# Antibody Fv variants against a DUF7768 domain-containing protein

Target, a DUF7768 domain-containing protein from Bacillota: MKLVYVCSPYKGDVEYNTSKAQGYCRFVCNQGDLPFAPHLHNTQFLDDSVKEEREDGKFLGLQMLSRSDELWAFGGKISEGMMTEIDAAKGLGIPIMFYSDRCERRGE

Starting Fv: VH: QVQLQESGPGLVKPSQTLSLTCSFSGFSLSRSGVPMGWIRQPSGKGLEWLAHISSDGDTYYNPSLKSRLTISKDTSKNQVSLKITSVTAADTAVYFCARPGRLSKAFASWGQGTLVTVSS VL: DIQMTQSTSSLSASVGDRVTITCRASQSVGKNLNWYQQKPGKAVKLLIYWPLVRLSGVPSRFSGSGSGTDYTLTISSLQQEDFATYFCQQNQSAPLTFGQGTKLEIK

A model of the two together, with the target as the first chain:
């Protein structure tokens, strides 16, 4: 069982992006792996509208990424936040897998 | 938008006490509990950390200056102050207040700095 | 105390160049290494922390790397607004210490 960091958009249409992230986490579970979606977790106790708490949430997510086996990036467009996570995974030597917003495996 | 602004005397005579104040806007210390610190830069030189105060009120000082430094906060005025006693020409510098991240502890927000000159 | 050394005090470069700035710690600081930018008359700005993480809003041309005692800041394609002085800083242990700075100048 792998610990999978779920990388997907949050900012913008938050309700839509949250619903999509829940679906991505369910897909990871169906593959037999353990999902972690930082914005599903951190927004339960951090206020993303407060700039410092948004940065805190990012840092907490990156601490979890450093302990993860893989990063799975979902969706067609890579947001600024997603790019930060992808760049961190590269620097940490963590494998990155790309998926469409319909959970279909893609190339880089 | 959160902003930090230093305020200081500009000119101080040797042996006197230098007093600096950092004022914040756009947030309250009681809501965020965010730590604050002081860093200085002598002309043409590097940056030197002086002190910081945690959200809980714990204080931390650079050991090389520890006996001369006092950091304090006033949550009702959204202010953090630094005092440096017995100043000399070596204390001439630009003084910055800066806010370390609660978790990363990196100084993510800085004031513009205030020049303090120690001269007779 | 942990000393931070930036071996190059000044660099000249042109817009579009790839620039690398180095920093060495006197003992291991692990991931407790940060990079700052300072322009004359302006507030100091955090760029990179946890030696490879960009602060939100920092352009992607900035990247950091390194661990232990040796760290680098890289600007992949230099822009006119990037001419400034760059400092590394450790927050592994008190006293918190900065490198002496590397001034990046227009060629």
């Amino acid at each position: 069982m792998k610990l999978v960091y779920v990388c997907s958009p949050y900012k913008g249409d938050v309700e839509y992006n949250t619903s999509k992230a829940q679906g991505y986490c369910r897909f990871v579970c169906n593959q037999g792996d353990l999902p972690f979606a930082p914005h599903l977790h951190n927004t339960q106790f951090l206020d993303d509208s407060v700039k410092e708490e948004r940065e805190d949430g990012k840092f907490l997510g990156l601490q979890m990424l450093s302990r993860s086996d893989e990063l799975w990036a979902f969706g067609g467009k890579i947001s600024e936040g997603m790019m930060t996570e992808i760049d961190a995974a590269k620097g940490l030597g963590i494998p990155i897998m790309f998926y469409s917003d319909r959970c279909e495996r893609r190339g880089e | 938008q959160v902003q930090l602004q230093e305020s200081g005397p500009g000119l101080v005579k040797p042996s006197q006490t230098l007093s600096l104040t950092c004022s914040f806007s756009g947030f309250s210390l009681s809501r965020s509990g965010v730590p604050m610190g002081w860093i200085r830069q002598p002309s043409g030189k590097g940056l030197e950390w002086l002190a910081h105060i945690s959200s809980d009120g714990d204080t931390y000082y650079n050991p090389s200056l520890k006996s001369r430094l006092t950091i304090s906060k006033d949550t009702s005025k959204n202010q953090v102050s630094l005092k440096i006693t017995s100043v000399t020409a070596a204390d001439t510098a630009v003084y910055f207040c800066a806010r370390p991240g609660r978790l990363s502890k990196a100084f993510a927000s800085w004031g513009q700095g205030t020049l303090v000159t120690v001269s007779s | 105390d942990i000393q931070m050394t930036q071996s190059t005090s000044s660099l000249s470069a042109s817009v579009g160049d790839r620039v690398t700035i180095t920093c060495r710690a006197s003992q291991s600081v692990g991931k407790n290494l940060n990079w700052y930018q300072q322009k004359p008359g302006k507030a100091v700005k955090l760029l990179i922390y946890w030696p490879l993480v960009r602060l939100s809003g920092v352009p992607s041309r900035f990247s950091g790397s390194g661990s232990g005692t040796d760290y680098t800041l890289t600007i992949s394609s230099l822009q006119q607004e990037d001419f400034a002085t760059y400092f590394c800083q450790q927050n592994q242990s008190a006293p918190l210490t900065f490198g002496q700075g590397t001034k990046l100048e227009i060629k």

All structures and binding effects described here were computed, and none was measured.

## CDR-H3 and the residues around target F59

Trial 1 made the edit H:L103→F (H: and L: mark the binder's heavy and light chains, target residues have no prefix, and each chain is numbered sequentially). The leucine, in CDR-H3, had rested against D56, F59 and L60. Predicted binding improved, and this variant became the template, the design on which further edits were made. The phenylalanine met the same residues, probably covering that helical surface more fully with its broad ring. Elsewhere, H:F103's arrival was accompanied by new contacts with E55, side-chain packing from L:Y49 and a backbone hydrogen bond from L:S56.

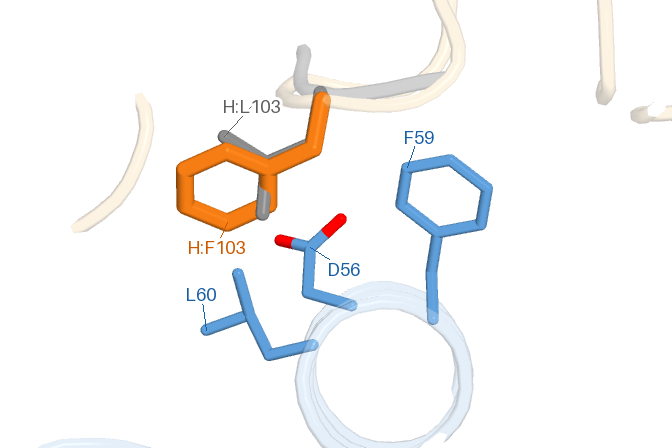
H:L103→F beside D56, F59 and L60, with the old side chain in gray, the new one in orange and target residues in blue. Throughout, dashed lines are the polar contacts of just the one model drawn; only those that persist from model to model count as bonds in the text.

Trial 2 tested H:R31→S/H:F103→L. The CDR-H1 arginine had lain against E53, forming a salt bridge with it and a hydrogen bond to the backbone of F45, while the phenylalanine had covered D56, F59 and L60. The modelled interface deteriorated. The leucine kept the ring's partners, but the serine made no lasting contact. Both the lost charge pair and the smaller hydrophobic side chain may have contributed.

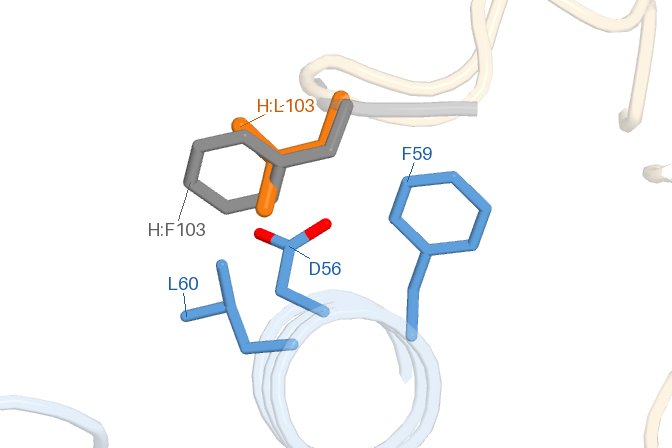
H:F103→L with target residues D56, F59 and L60.

Trial 3 combined H:F103→L/L:L55→A, replacing the ring over D56, F59 and L60 and shortening a CDR-L2 leucine that had leaned on E55. Predicted binding was greatly reduced, and the binder could not be placed reliably. Thinning two contacts along one helix may have left too little support, although the alanine's own share was not isolated.

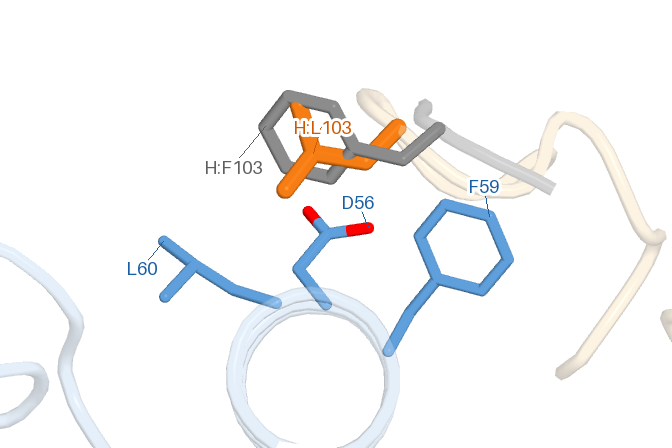
Target D56, F59 and L60 around the H:F103→L edit.

## The light-chain loops and target F59 to L92

In trial 4, L:L52→T replaced a CDR-L2 leucine that had touched A88 and G91. Predicted binding was reduced. The threonine found no stable partner, and the salt bridge between H:R31 and E53 also disappeared. A shorter, more polar side chain was probably less able to reach and cover these small nonpolar residues.

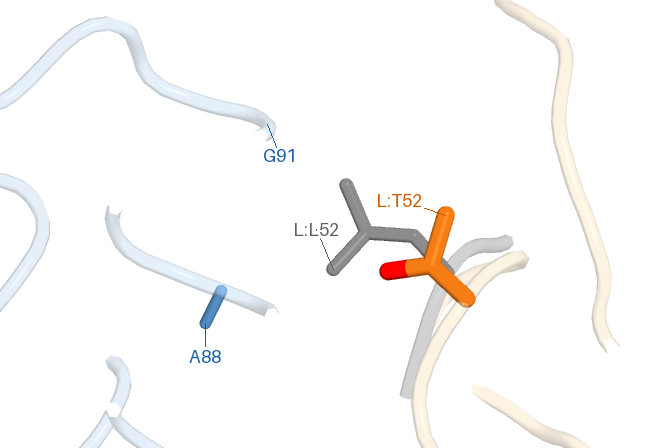
L:L52→T near target A88 and G91.

Trial 5 introduced L:W50→D, at a tryptophan that had spread across F59, L62, Q63 and S66. The modelled interface deteriorated sharply, leaving no dependable bound arrangement to inspect. Aspartate offers little surface for packing, and its charge would probably be costly to bury beside F59 and L62.

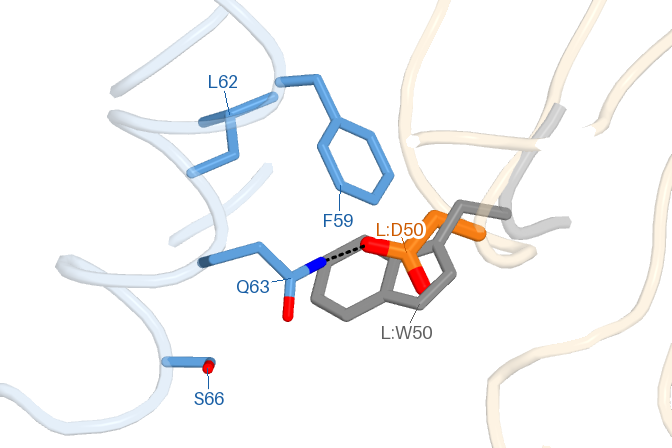
L:W50→D with target F59, L62, Q63 and S66.

Trial 6 paired H:S32→T/L:W50→M. The CDR-H1 serine had only grazed E52, whereas the tryptophan had contacted F59, L62, Q63 and S66. A large reduction in predicted binding followed, and the complex was too uncertain for contacts to be assigned. A flexible methionine may be a poor substitute for a flat ring, but an effect of the threonine could not be excluded.

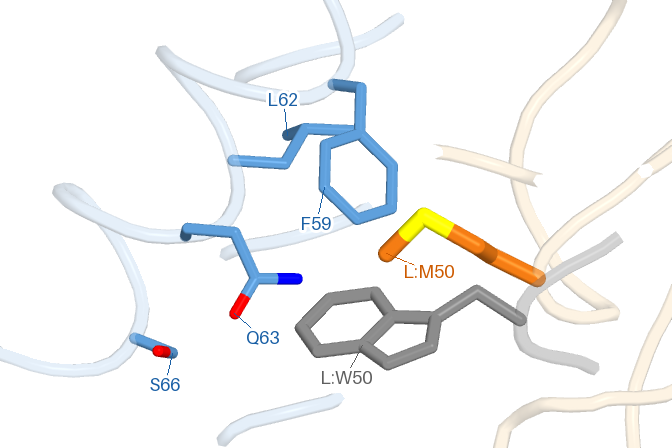
L:W50→M with target F59, L62, Q63 and S66.

Trial 7 made the single edit L:W50→Y, again at the ring facing F59, L62, Q63 and S66. The modelled interface deteriorated. The tyrosine stayed against F59, L62 and Q63 and formed a hydrogen bond to Q63, but it missed S66, and L:Y49 stopped packing against E55. The loss was milder than with aspartate, suggesting that an aromatic ring did part of the job and that tryptophan's larger one did more.

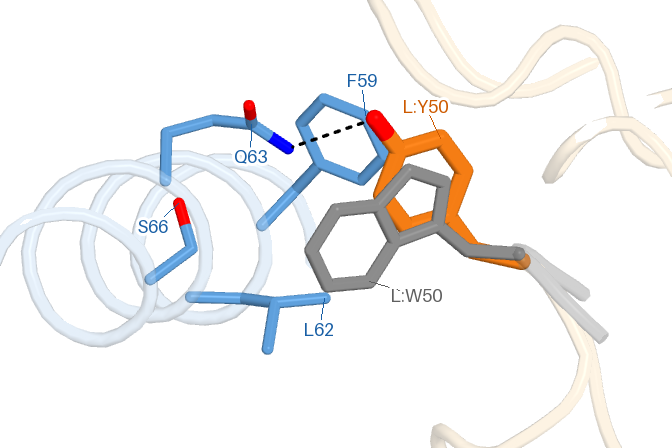
L:W50→Y beside target F59, L62, Q63 and S66.

Trial 8 tested H:F103→L/L:V29→I. The phenylalanine had sat on D56, F59 and L60, and the CDR-L1 valine had made no persistent target contact. Predicted binding was reduced, with no trustworthy placement of the binder. This agreed with the preference for phenylalanine in trial 1 and left the isoleucine's own effect unknown.

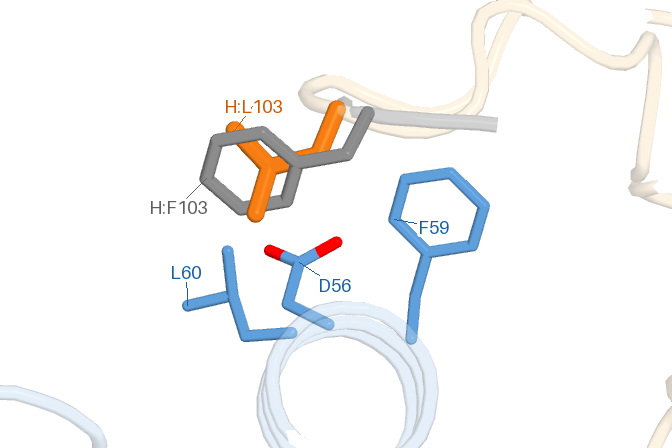
H:F103→L shown against target D56, F59 and L60.

Trial 9 applied L:P51→R to a CDR-L2 proline with no regular partner on the target. The modelled interface improved, and the edit joined H:F103 in the template. The arginine itself only brushed G91 and L92, but L:K31 and L:L52 both came to rest against L92. Replacing the rigid proline may have let the neighbouring residues settle closer to the target.

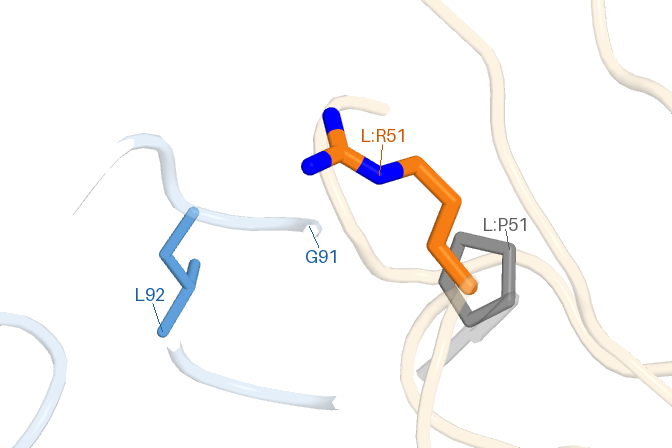
L:P51→R near target G91 and L92.

In trial 10, L:V53→A shortened a CDR-L2 valine that had contacted L62. Predicted binding was essentially unchanged, and the template kept its valine. The alanine scarcely reached L62, and L:R54 lost its backbone hydrogen bond to K58. Meanwhile L:W50 regained contact with L62 and L:G57 formed a backbone hydrogen bond to E80, which may have offset those losses.

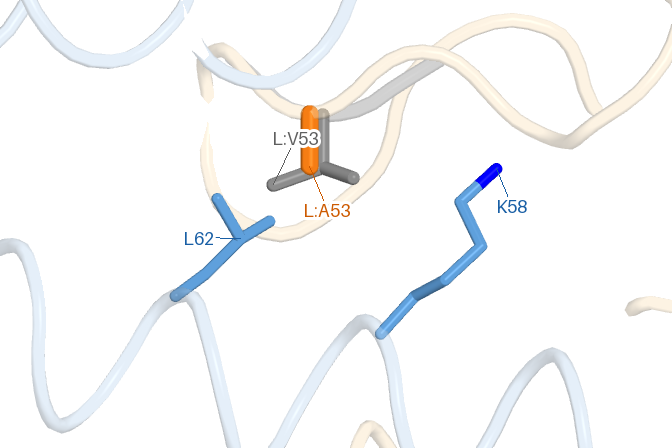
L:V53→A with target K58 and L62.

## Both chains along target E52 to L60

Trial 11 made the framework edit L:Y49→L. The tyrosine had donated a hydrogen bond to E55 and lain against both E55 and F59. The modelled interface deteriorated severely, and no reliable binding geometry emerged. Leucine has neither the hydroxyl nor the aromatic face, so it probably could not serve the acidic and aromatic partners together.

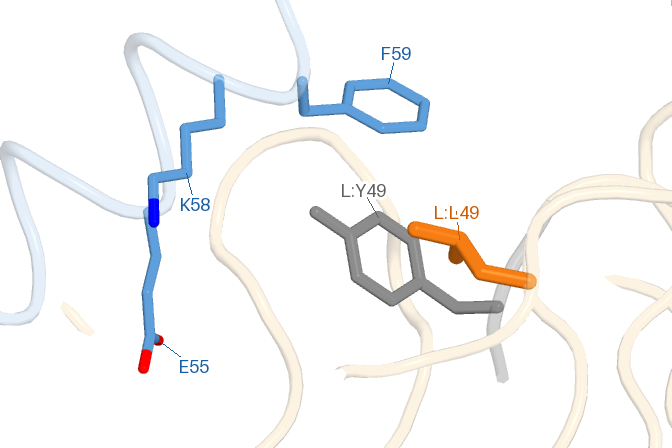
L:Y49→L with target E55, K58 and F59.

Trial 12 tried H:F103→I at the ring covering D56, F59 and L60. Predicted binding was strongly reduced. The isoleucine touched those same residues, so the contacts alone did not explain the result. Since leucine also trailed phenylalanine, this surface may suit a flat ring better than a branched aliphatic side chain.

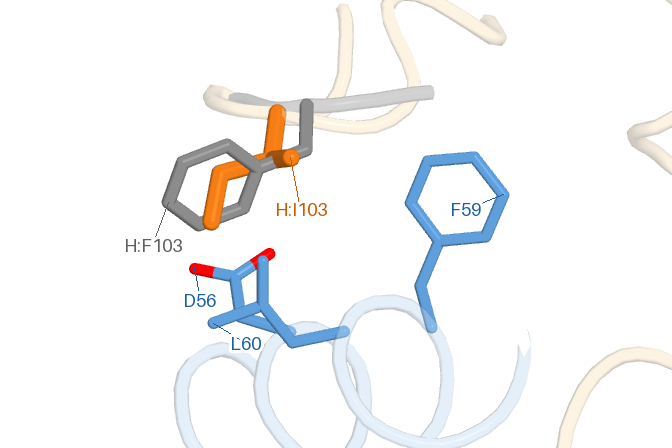
H:F103→I with target D56, F59 and L60.

Trial 13 introduced H:R102→W, where the CDR-H3 arginine had formed a salt bridge with D56. The result was a steep reduction in predicted binding, without a credible model of the complex. Loss of the charge pair was a likely cause, though the bulky tryptophan may also have been hard to accommodate.

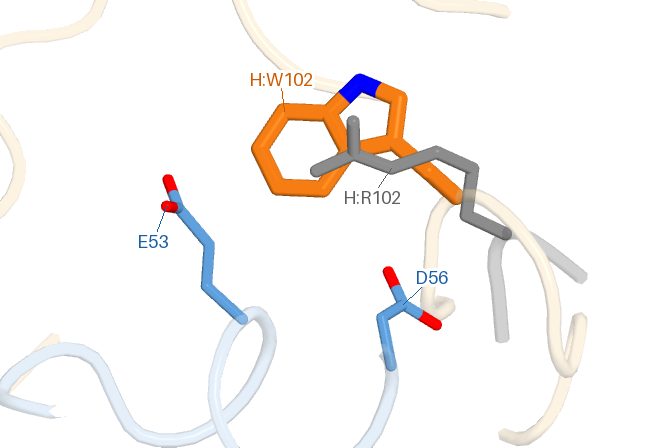
H:R102→W near target E53 and D56.

In trial 14, L:S56→H replaced a CDR-L2 serine that had made hydrogen bonds to E55 and K58, as well as a backbone hydrogen bond to E55. The modelled interface deteriorated. The histidine kept none of these bonds and made only glancing contact with E55, K58 and E80. Serine's small size probably allowed the close approach that the bonds required.

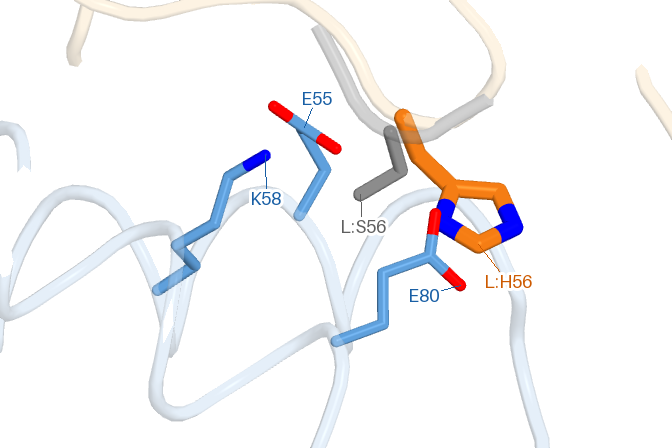
L:S56→H with target E55, K58 and E80.

Trial 15, H:F103→Y, added a hydroxyl to the ring lying on D56, F59 and L60. Predicted binding stayed about level, and phenylalanine remained in the template. The tyrosine kept the same partners, consistent with a preference for an aromatic ring. New contacts of H:V2 with E52 and H:R102 with D56, and a backbone hydrogen bond from L:G57 to E80, brought no clear net benefit.

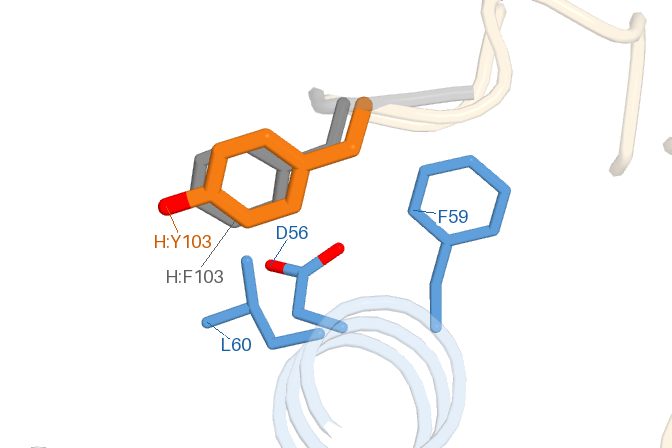
H:F103→Y with target D56, F59 and L60.

## CDR-H1 and CDR-L2 at the rim

Trial 16 combined H:S32→G/L:R51→S. In this template the serine had formed a hydrogen bond to E52, and the arginine had lightly touched G91 and L92. Predicted binding improved, and both edits were kept. Neither new residue held a steady contact, so the contacts did not explain the gain, and neither edit could be credited alone. Glycine may have eased the conformation of CDR-H1. L:K31 and L:L52 still met L92, suggesting that those contacts depended more on the absence of proline than on arginine.

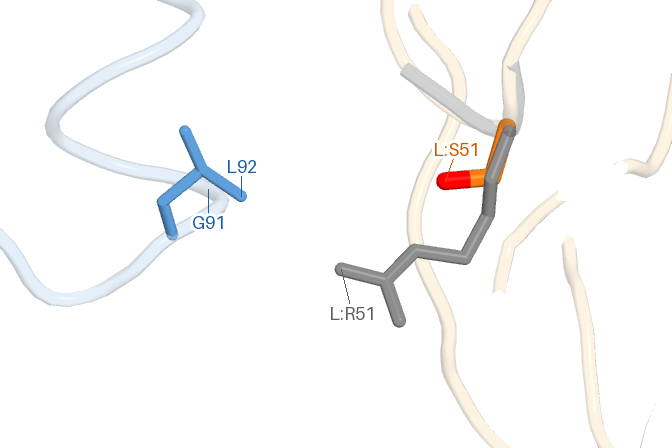
L:R51→S near target G91 and L92.

## The interface as a whole

The best design came from trial 16 and differed from the start by H:S32→G/H:L103→F/L:P51→S. Its predicted binding was greatly improved over the start, and its interface was modelled with moderate confidence.

Final Fv: VH: QVQLQESGPGLVKPSQTLSLTCSFSGFSLSRGGVPMGWIRQPSGKGLEWLAHISSDGDTYYNPSLKSRLTISKDTSKNQVSLKITSVTAADTAVYFCARPGRFSKAFASWGQGTLVTVSS VL: DIQMTQSTSSLSASVGDRVTITCRASQSVGKNLNWYQQKPGKAVKLLIYWSLVRLSGVPSRFSGSGSGTDYTLTISSLQQEDFATYFCQQNQSAPLTFGQGTKLEIK

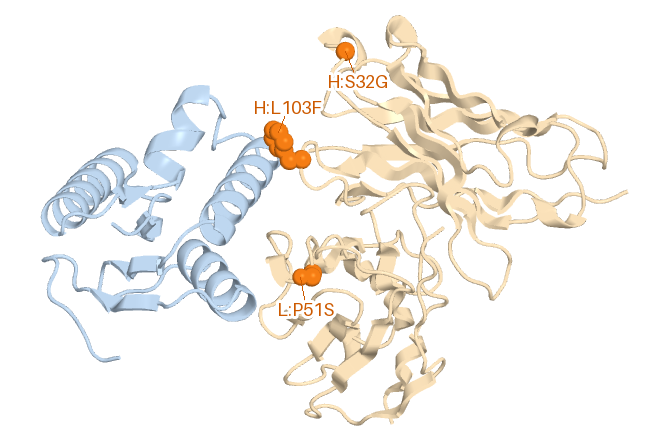
The final complex, with the target in pale blue, the binder in pale orange and side chains that differ from the start as orange spheres.

The predictions favored a binder that surrounded target F59 with aromatic rings: phenylalanine or tyrosine at H:103, tryptophan at L:50 and tyrosine at L:49, with H:S104 alongside. The nearby charged residues were best served by arginine at H:102 for D56 and a small hydrogen-bonding serine at L:56 for E55 and K58, while L:L55 lay against E55. Salt bridges from H:R99 to E52 and from L:R54 to D87 were also present, though no edit tested them. At A88, G91 and L92, the models preferred leucine at L:52 beside a residue other than proline at L:51. Position L:53 tolerated either valine or alanine.

The predictions argued against aliphatic replacements for the aromatic rings, a smaller or acidic residue at L:50, a short polar one at L:52, extra bulk at L:56, and exchanging the charge at H:102 for a large hydrophobic side chain.